Antibody Fv variants against dUTP diphosphatase

The starting design was an antibody Fv modelled against dUTP diphosphatase, with its light chain along a stretch near the target's N-terminus and its heavy chain on a neighbouring charged patch. All structures and binding outcomes here are computer predictions, not measurements.

Target sequence: MIKIKLTHPDCMPKIGSEEAAGMDLRAFFGTNPNSDLRAIAPGKSLMIDTGVAMEIPQGWVGIVVPRSSLGKRKLMIANTAGVIDSDYRGTIKMNLFNYGSELQTLENFERLCQIVIVPHYSTHHFEIVDELEETVRGEGGFGSSGSK

Starting design: VH: DVQLQESGPSLVKPSQTLSLTCSVTGDVSKVREVSWIRKFPGNRLEYMGFVDSHDETGYNPSLKSRISITRDTSKNQYYLDLNSVTTEDTATYYCANLRDGYWGQGTLVTVSA VL: DIVLTQSPATLSVTPGNSVSLSCRASQSVLFAIHWYQQKSHESPRLLIKYANILMSGIPSRFSGSGSGTDFTLSINSVETEDFGMYFCQQDLFDNPTFGGGTKLEIK

The predicted pose of the binder on its target:
Amino acid sequence: MIKIKLTHPDCMPKIGSEEAAGMDLRAFFGTNPNSDLRAIAPGKSLMIDTGVAMEIPQGWVGIVVPRSSLGKRKLMIANTAGVIDSDYRGTIKMNLFNYGSELQTLENFERLCQIVIVPHYSTHHFEIVDELEETVRGEGGFGSSGSK
Amino acid sequence: DVQLQESGPSLVKPSQTLSLTCSVTGDVSKVREVSWIRKFPGNRLEYMGFVDSHDETGYNPSLKSRISITRDTSKNQYYLDLNSVTTEDTATYYCANLRDGYWGQGTLVTVSA
Amino acid sequence: DIVLTQSPATLSVTPGNSVSLSCRASQSVLFAIHWYQQKSHESPRLLIKYANILMSGIPSRFSGSGSGTDFTLSINSVETEDFGMYFCQQDLFDNPTFGGGTKLEIK
């Protein structure tokens, strides 16, 4: 059970099916009805608050990625994906970048990204070694037959 | 200060396509999404799907093979097409903006031979 | 799909008395429950959003409570204009669902 805190009730996430891996997050621009739109010009970025804060369990990480619909509008997350650590208690934010040629308008509370909660292996569990154990694949990829 | 109104045929034959139009008037800029909901005889409500201002759609899985919801921004109109209807599709059909609670008055569609 | 079970199916009440209508979800919907009133030959009217937020223009005798799976719509001192159907609806999941409704009728 992951606890979620909402800045505003309309920040309520959306969940697809019971099998969905991600939870859809929305834009939050505040409650002023006269300022419920934002624009991102071509080549510009905008930091978007979702109004959602989470208690992600220790040993797990939140990965924030665009919804598929964002790519059709030529919008992306500027640093590719958001990494939300288990001790973060602020609201989840995303920096959207317009890589297209047209102005893109965002509406308050529209769904923009999704967060997927996955287990992780902490970096303090790494050990530097001179050699790795060999496998049949070795250094091969994409169907290579070599090893090392 | 937002009004929604459904229009279309009241009688459709089995196996045909049911086509309805939702016209939005008033402060149309507040309507970012239109949903279709139907009410069967016996007072059961069923969400059918939506289309939003970016042409994203979502459909009730039970209808997904037969339903299409579209819009025409220049006319502030939204369209429901339901293919291959049967008598089980007899219902009152509503268009709505669910976020703000704006509903059309509903239109009864009867499917019969 | 999230099943919303409303009880009772019919509630007979004398005007002036208070009532409570139940909505139970098959799994947690947090507080993403909305309440509608529908009178005969009318479209649904949104009364309460997010379990307990009273919509503008709705009389204060209506109130909502609950979270998770159990939700209640309360009407203090029912008036003759309140008779009709009441539905709960969840929209936490992509496919919103409605409860089967409670008919509020005059005793």

Binder residues carry H: or L: for the heavy or light chain and are numbered sequentially along each chain; residues without a prefix belong to the target. CDR-L1 and CDR-L2 covered Leu6, Pro9, Asp10 and Met12, while CDR-L3 ran beside the loop from Lys14 to Gly16. The heavy chain met Arg67, Arg73, Glu107 and Glu110, mostly through CDR-H2. Each variant was made from the running best and compared with it.

Under H:Arg32Tyr/L:Phe31Ile, the interface was predicted to become neither stronger nor weaker. In CDR-H1, tyrosine lay against Glu107 as arginine had. In CDR-L1, the smaller isoleucine kept Met12 but no longer reached Leu6. Other packing on Met12 thinned, while H:Arg99 gained a hydrogen bond to the Asn108 backbone, so gains and losses may have cancelled. The starting design remained the running best.

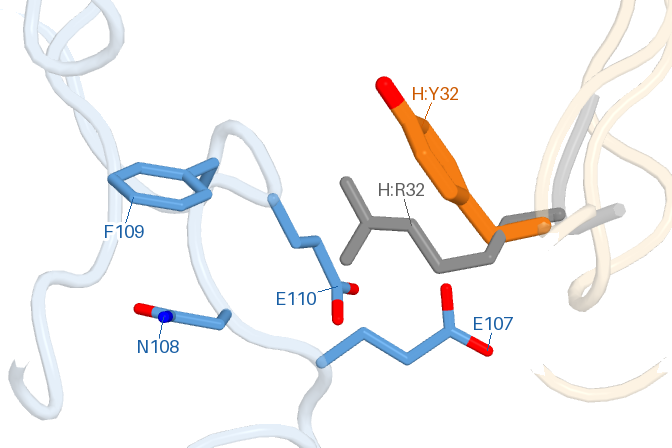
H:Arg32Tyr near Glu107 and Asn108, with the old side chain gray, the new one orange and target residues blue, as in all close-ups. Dashes in these pictures mark polar contacts in a single prediction; the description keeps to bonds found in a majority of the models.

With L:Leu92Ile/L:Pro96Ile introduced into CDR-L3, predicted binding stayed about the same. L:Ile92 preserved the packing on Met12 and Ile15 and the main-chain hydrogen bond with Ile15, and L:Ile96 only grazed Lys14, like the proline before it. Elsewhere L:Phe31 lost its contacts and L:Phe93 gained one with Glu18. The pair was not kept.

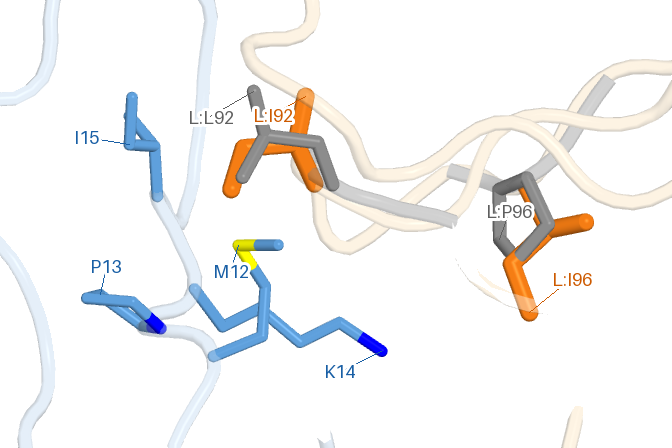
L:Leu92Ile/L:Pro96Ile beside the target stretch from Met12 to Ile15.

The H:Ser53Asp variant was predicted to perform far worse than the running best and was dropped. The CDR-H2 serine had formed a hydrogen bond with Glu107, whereas the variant could not be placed reliably on the target. A likely reason is that aspartate replaced a hydrogen-bond donor with a negative charge facing another carboxylate.

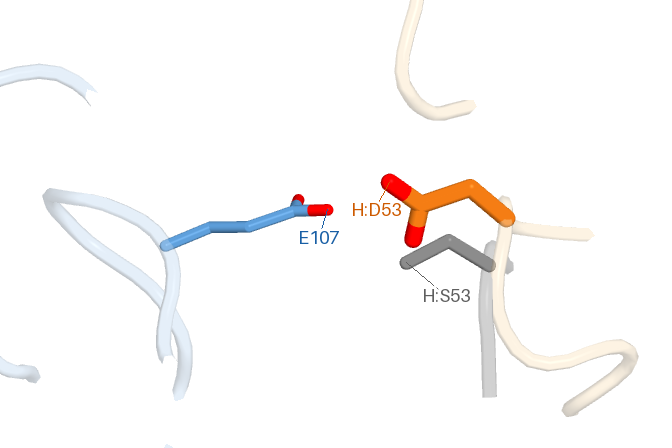
H:Ser53Asp shown with Glu107.

Under H:His54Glu/L:Tyr50Ile, the modelled interface became far weaker, and the pair was discarded. H:His54 had rested against Arg73 and hydrogen-bonded to Glu110, while L:Tyr50 in CDR-L2 had covered Pro9, Asp10 and Met12. No dependable binding geometry emerged. Glutamate might repel Glu110 and isoleucine might cover too little surface, but this variant could not separate the two.

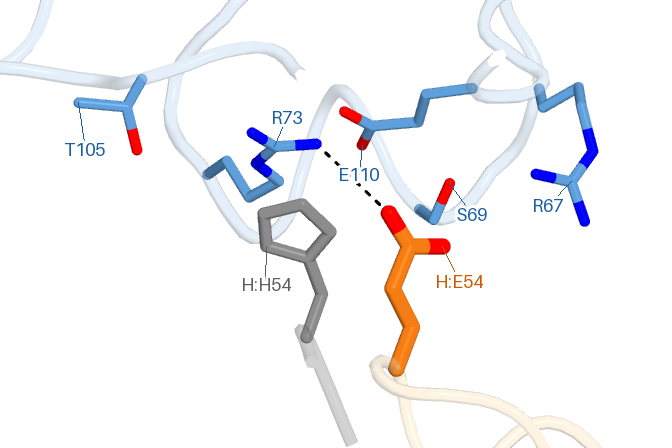
H:His54Glu among Arg67, Ser69, Arg73, Thr105 and Glu110.

When L:Ile53Tyr was introduced, predicted binding weakened. Both side chains touched Pro9 from CDR-L2, so the larger ring found no new partner. Nearby, L:Tyr50 lost its hydrogen bond to Asp10, L:Phe31 left Leu6 and L:Ala32 left Met12. The extra bulk may have unsettled this patch more than new contacts with Phe109 and Glu18 could offset. Isoleucine stayed.

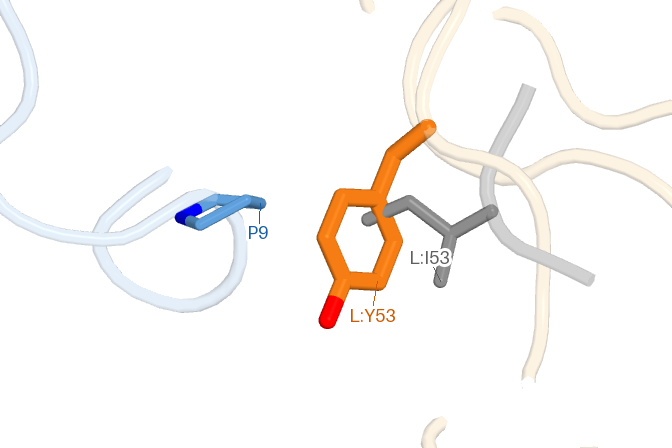
L:Ile53Tyr next to Pro9.

Against the target, H:Ser53Glu fared far worse in the prediction than the running best and was set aside. As with aspartate, there was no trustworthy model of the complex. A longer side chain did not rescue the acid, which supports the inference that negative charge is a poor replacement for the hydroxyl facing Glu107.

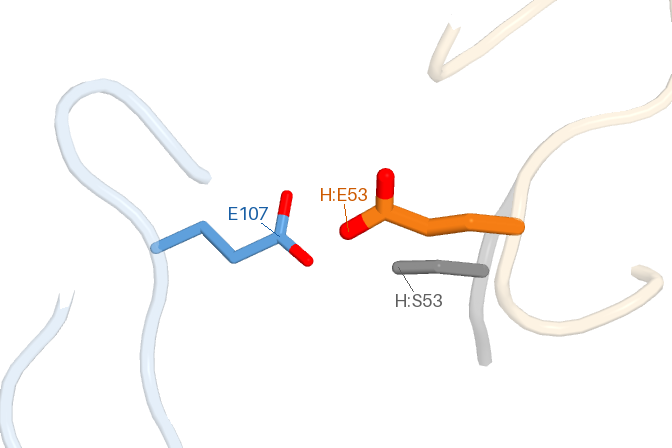
H:Ser53Glu shown with Glu107.

Under L:Tyr50Ile alone, the interface was computed to be far weaker, and the mutation was rejected. Tyrosine had offered a broad ring to Pro9, Asp10 and Met12 and a hydrogen bond to Asp10; with isoleucine the placement of the Fv became uncertain. This mutation was therefore enough to account for the earlier result with H:His54Glu, leaving the effect of that glutamate unknown.

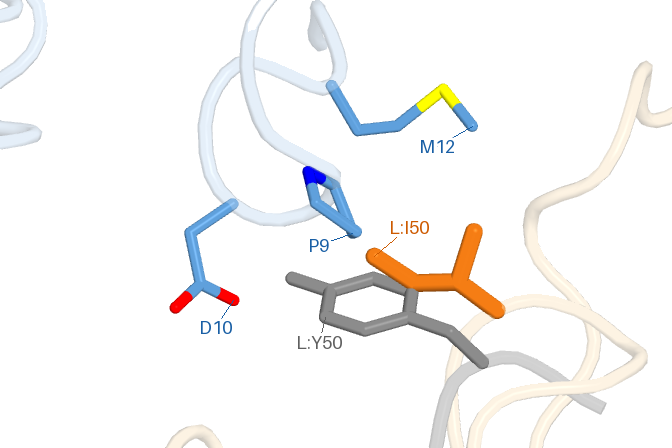
L:Tyr50Ile with Pro9, Asp10 and Met12.

Introducing H:Ser53Thr/L:Ile53Pro was predicted to weaken binding, and neither was retained. The original residues had contacted Glu107 and Pro9 respectively, but the variant's position on the target was unresolved. Threonine keeps a hydroxyl while adding a methyl group that could crowd the site, and proline could distort CDR-L2. Either may have been responsible.

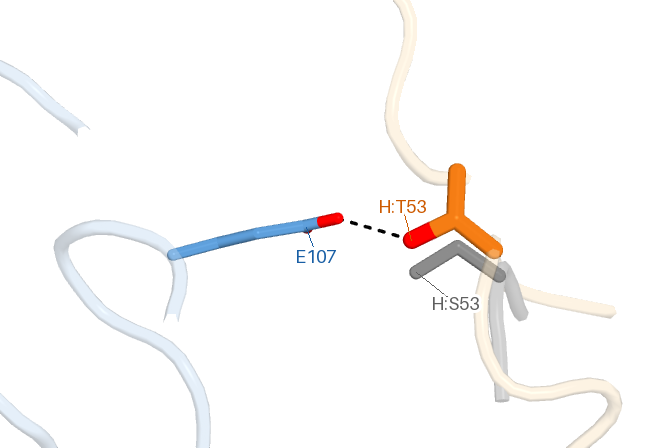
H:Ser53Thr shown with Glu107.

The L:Asp91Leu variant was predicted to outperform the running best and took its place. The hydrogen bond from this CDR-L3 position to Lys14 used the binder's backbone, so it survived the swap. H:Arg99 came to rest on Asp10, while L:Tyr50 lost its hydrogen bond there. These contacts do not clearly explain the gain; possibly leucine avoided the cost of partly burying a charge that made no salt bridge to the target.

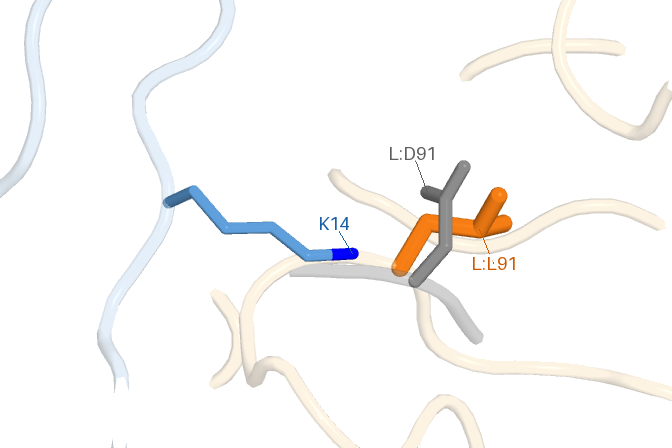
L:Asp91Leu beside Lys14.

Under L:Asp94Leu, the modelled interface was neither stronger nor weaker, so aspartate stayed. Leucine kept the packing on Lys14 and Gly16 and the main-chain hydrogen bond with Ile15, but gave up the salt bridge to Arg111. That bridge apparently contributed little on balance.

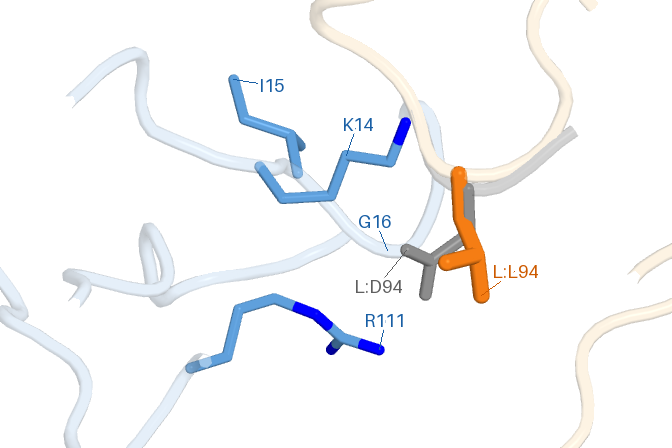
L:Asp94Leu with Lys14, Ile15, Gly16 and Arg111.

With L:Asp94Glu in the binder, binding was expected to stay about the same, and the running best was unchanged. Although it preserved the charge, glutamate lost both the Arg111 salt bridge and the Lys14 packing in this model. The backbone bond with Ile15 and the Gly16 contact persisted, and H:Arg99 gained packing on Phe109.

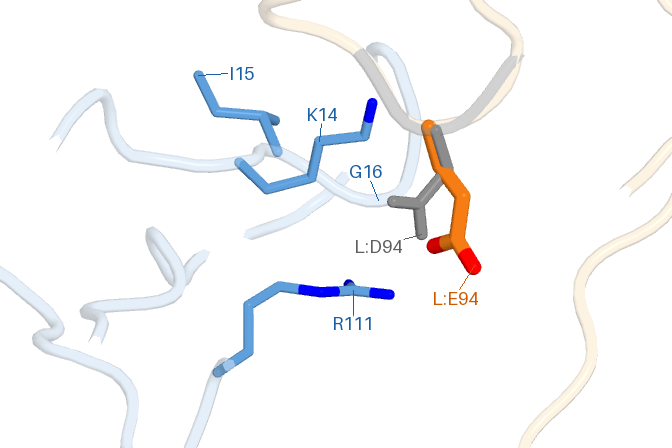
L:Asp94Glu with Lys14, Ile15, Gly16 and Arg111.

The L:Asp94Ser variant was predicted to perform on par with the running best and was not adopted. Serine gave up Arg111 and Lys14 but added a hydrogen bond to the Gly16 backbone, while L:Phe93 lost its bond to Lys14. Acidic, hydrophobic and small polar residues had now all kept the main-chain bond with Ile15, suggesting that the backbone mattered more here than the side chain.

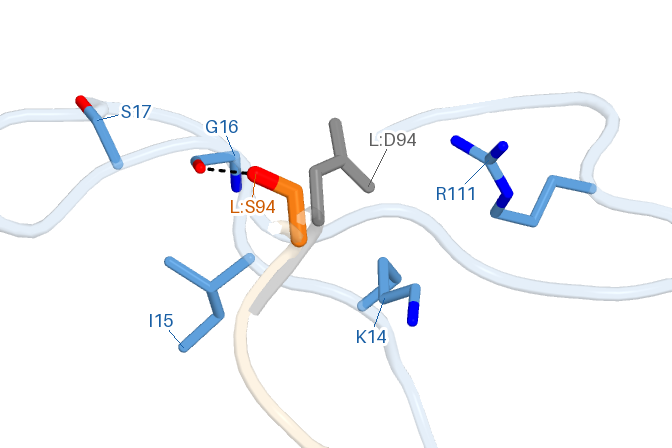
L:Asp94Ser with the loop from Lys14 to Ser17, and Arg111.

Under H:Arg99Glu/L:Phe31Tyr, predicted interface strength was essentially unchanged. The CDR-H3 arginine had touched Asp10 and hydrogen-bonded to the Phe109 backbone, but sat near the like-charged Arg26. Glutamate removed both the contacts and the repulsion, perhaps an even trade, and only brushed Arg26. L:Tyr31 covered Leu6 and Met12 as phenylalanine had. Neither mutation was carried forward.

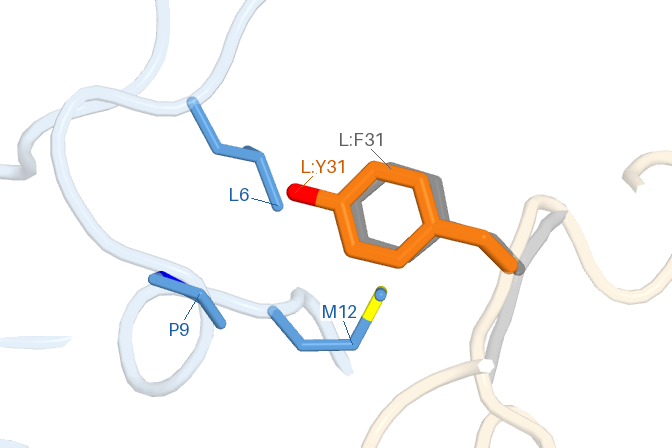
L:Phe31Tyr with Leu6, Pro9 and Met12.

Once L:Pro96Glu was introduced, predicted binding improved, and this became the running best. Proline had scarcely reached Lys14, whereas glutamate formed a salt bridge with it. Since isoleucine had also failed to engage that lysine, complementary charge is the likely explanation. H:Glu56 gained a hydrogen bond to Ser69. The improvement came despite the loss of the L:Phe93 bond to Lys14 and of salt bridges that the previous running best made from H:Arg32 to Asp36 and from H:Glu56 to Arg111.

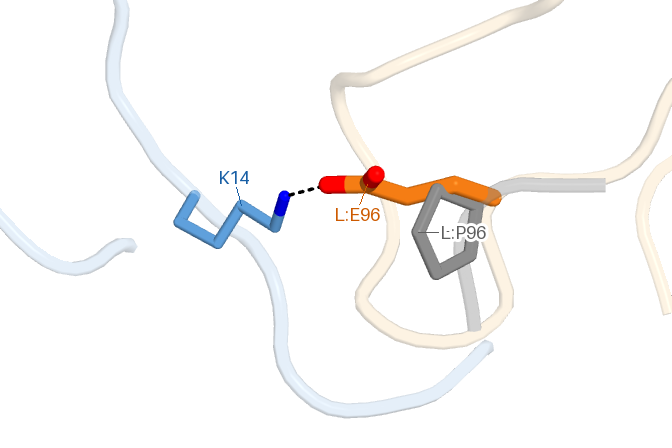
L:Pro96Glu beside Lys14.

Against the target, L:Tyr50Ala/L:Ile53Leu was computed to do worse than the running best and was dropped. Leucine still lay against Pro9, but alanine made only glancing contact with it and none with Asp10 or Met12. The missing ring was the probable cause, although the leucine was not tested alone.

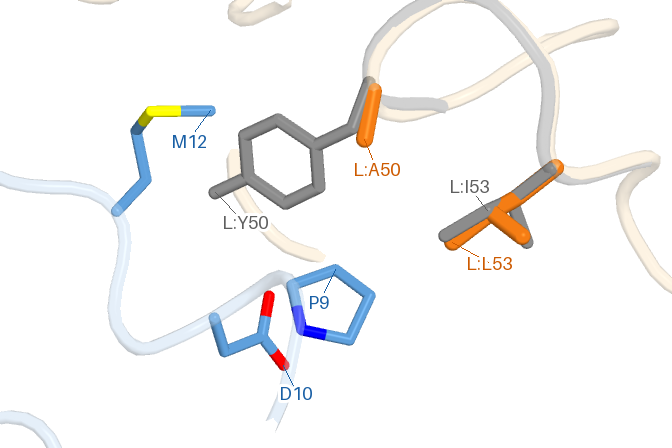
L:Tyr50Ala/L:Ile53Leu with Pro9, Asp10 and Met12.

Under L:Tyr50Val, the interface was predicted to become weaker, and tyrosine was retained. Valine kept Pro9 but lost Asp10 and Met12. Taken with isoleucine and alanine, this suggests that smaller aliphatic side chains cannot span the surface covered by the ring. The tyrosine's hydrogen bond was already absent from the running best, so lost packing is the likelier reason.

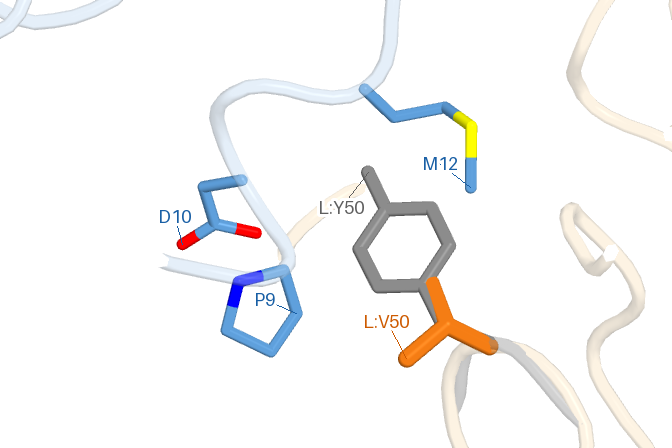
L:Tyr50Val with Pro9, Asp10 and Met12.

With L:Leu30Phe/L:Asp94Glu introduced, binding was predicted to improve, and the variant became the running best. In CDR-L1, leucine had touched only Met12, while phenylalanine also reached Ile4 and Met23 on the target's strands. L:Glu94 reproduced the aspartate's contacts, this time including the Arg111 salt bridge, and L:Tyr50 regained its hydrogen bond to Asp10. The wider hydrophobic contact is the more plausible source of the gain, since L:Asp94Glu had been neutral on an earlier background, but L:Leu30Phe was never tested alone.

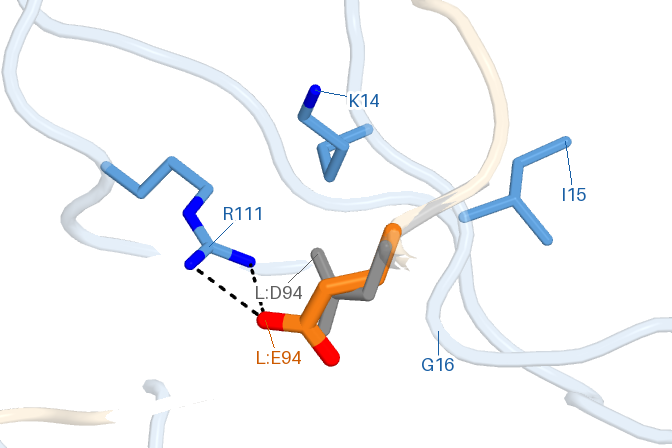
L:Asp94Glu with Lys14, Ile15, Gly16 and Arg111.

The best design overall carried L:Leu30Phe/L:Asp91Leu/L:Asp94Glu/L:Pro96Glu and an unchanged heavy chain. It was predicted to bind far better than the start, with a confidently modelled interface.

Final design: VH: DVQLQESGPSLVKPSQTLSLTCSVTGDVSKVREVSWIRKFPGNRLEYMGFVDSHDETGYNPSLKSRISITRDTSKNQYYLDLNSVTTEDTATYYCANLRDGYWGQGTLVTVSA VL: DIVLTQSPATLSVTPGNSVSLSCRASQSVFFAIHWYQQKSHESPRLLIKYANILMSGIPSRFSGSGSGTDFTLSINSVETEDFGMYFCQQLLFENETFGGGTKLEIK

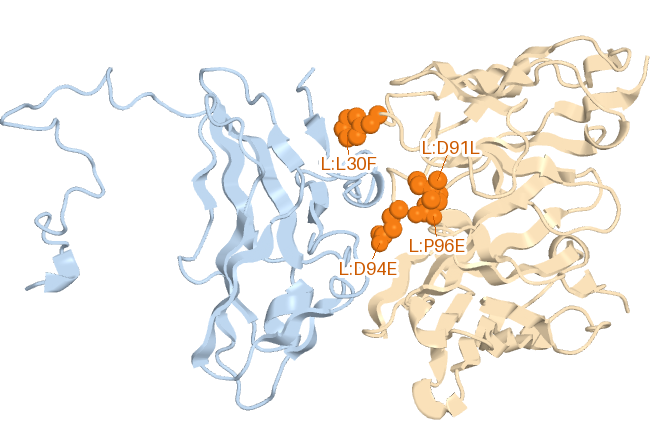
The whole final complex, with the target pale blue, the binder pale orange and the side chains that differ from the start as orange spheres.

For this target, the predictions favor broad light-chain coverage of the largely hydrophobic surface around Met12. That means tyrosine at L:50 across Pro9, Asp10 and Met12, isoleucine at L:53 on Pro9, and probably phenylalanine at L:30 to reach Ile4 and Met23. An aromatic residue at L:31 reaches Leu6, though that position appeared more tolerant.

In CDR-L3, they favor leucine over aspartate at L:91, glutamate at L:96 to pair with Lys14, and a backbone that keeps L:92 and L:94 hydrogen-bonded to Ile15. The side chain at L:94 can vary. On the heavy chain, they favor serine at H:53 facing Glu107. H:His54 and H:Glu56 contact the charged patch around Arg67, Arg73 and Glu110, but their individual worth was not established. The changes to avoid, according to the models, are an acid at H:53, a smaller aliphatic residue at L:50 and a bulky tyrosine at L:53.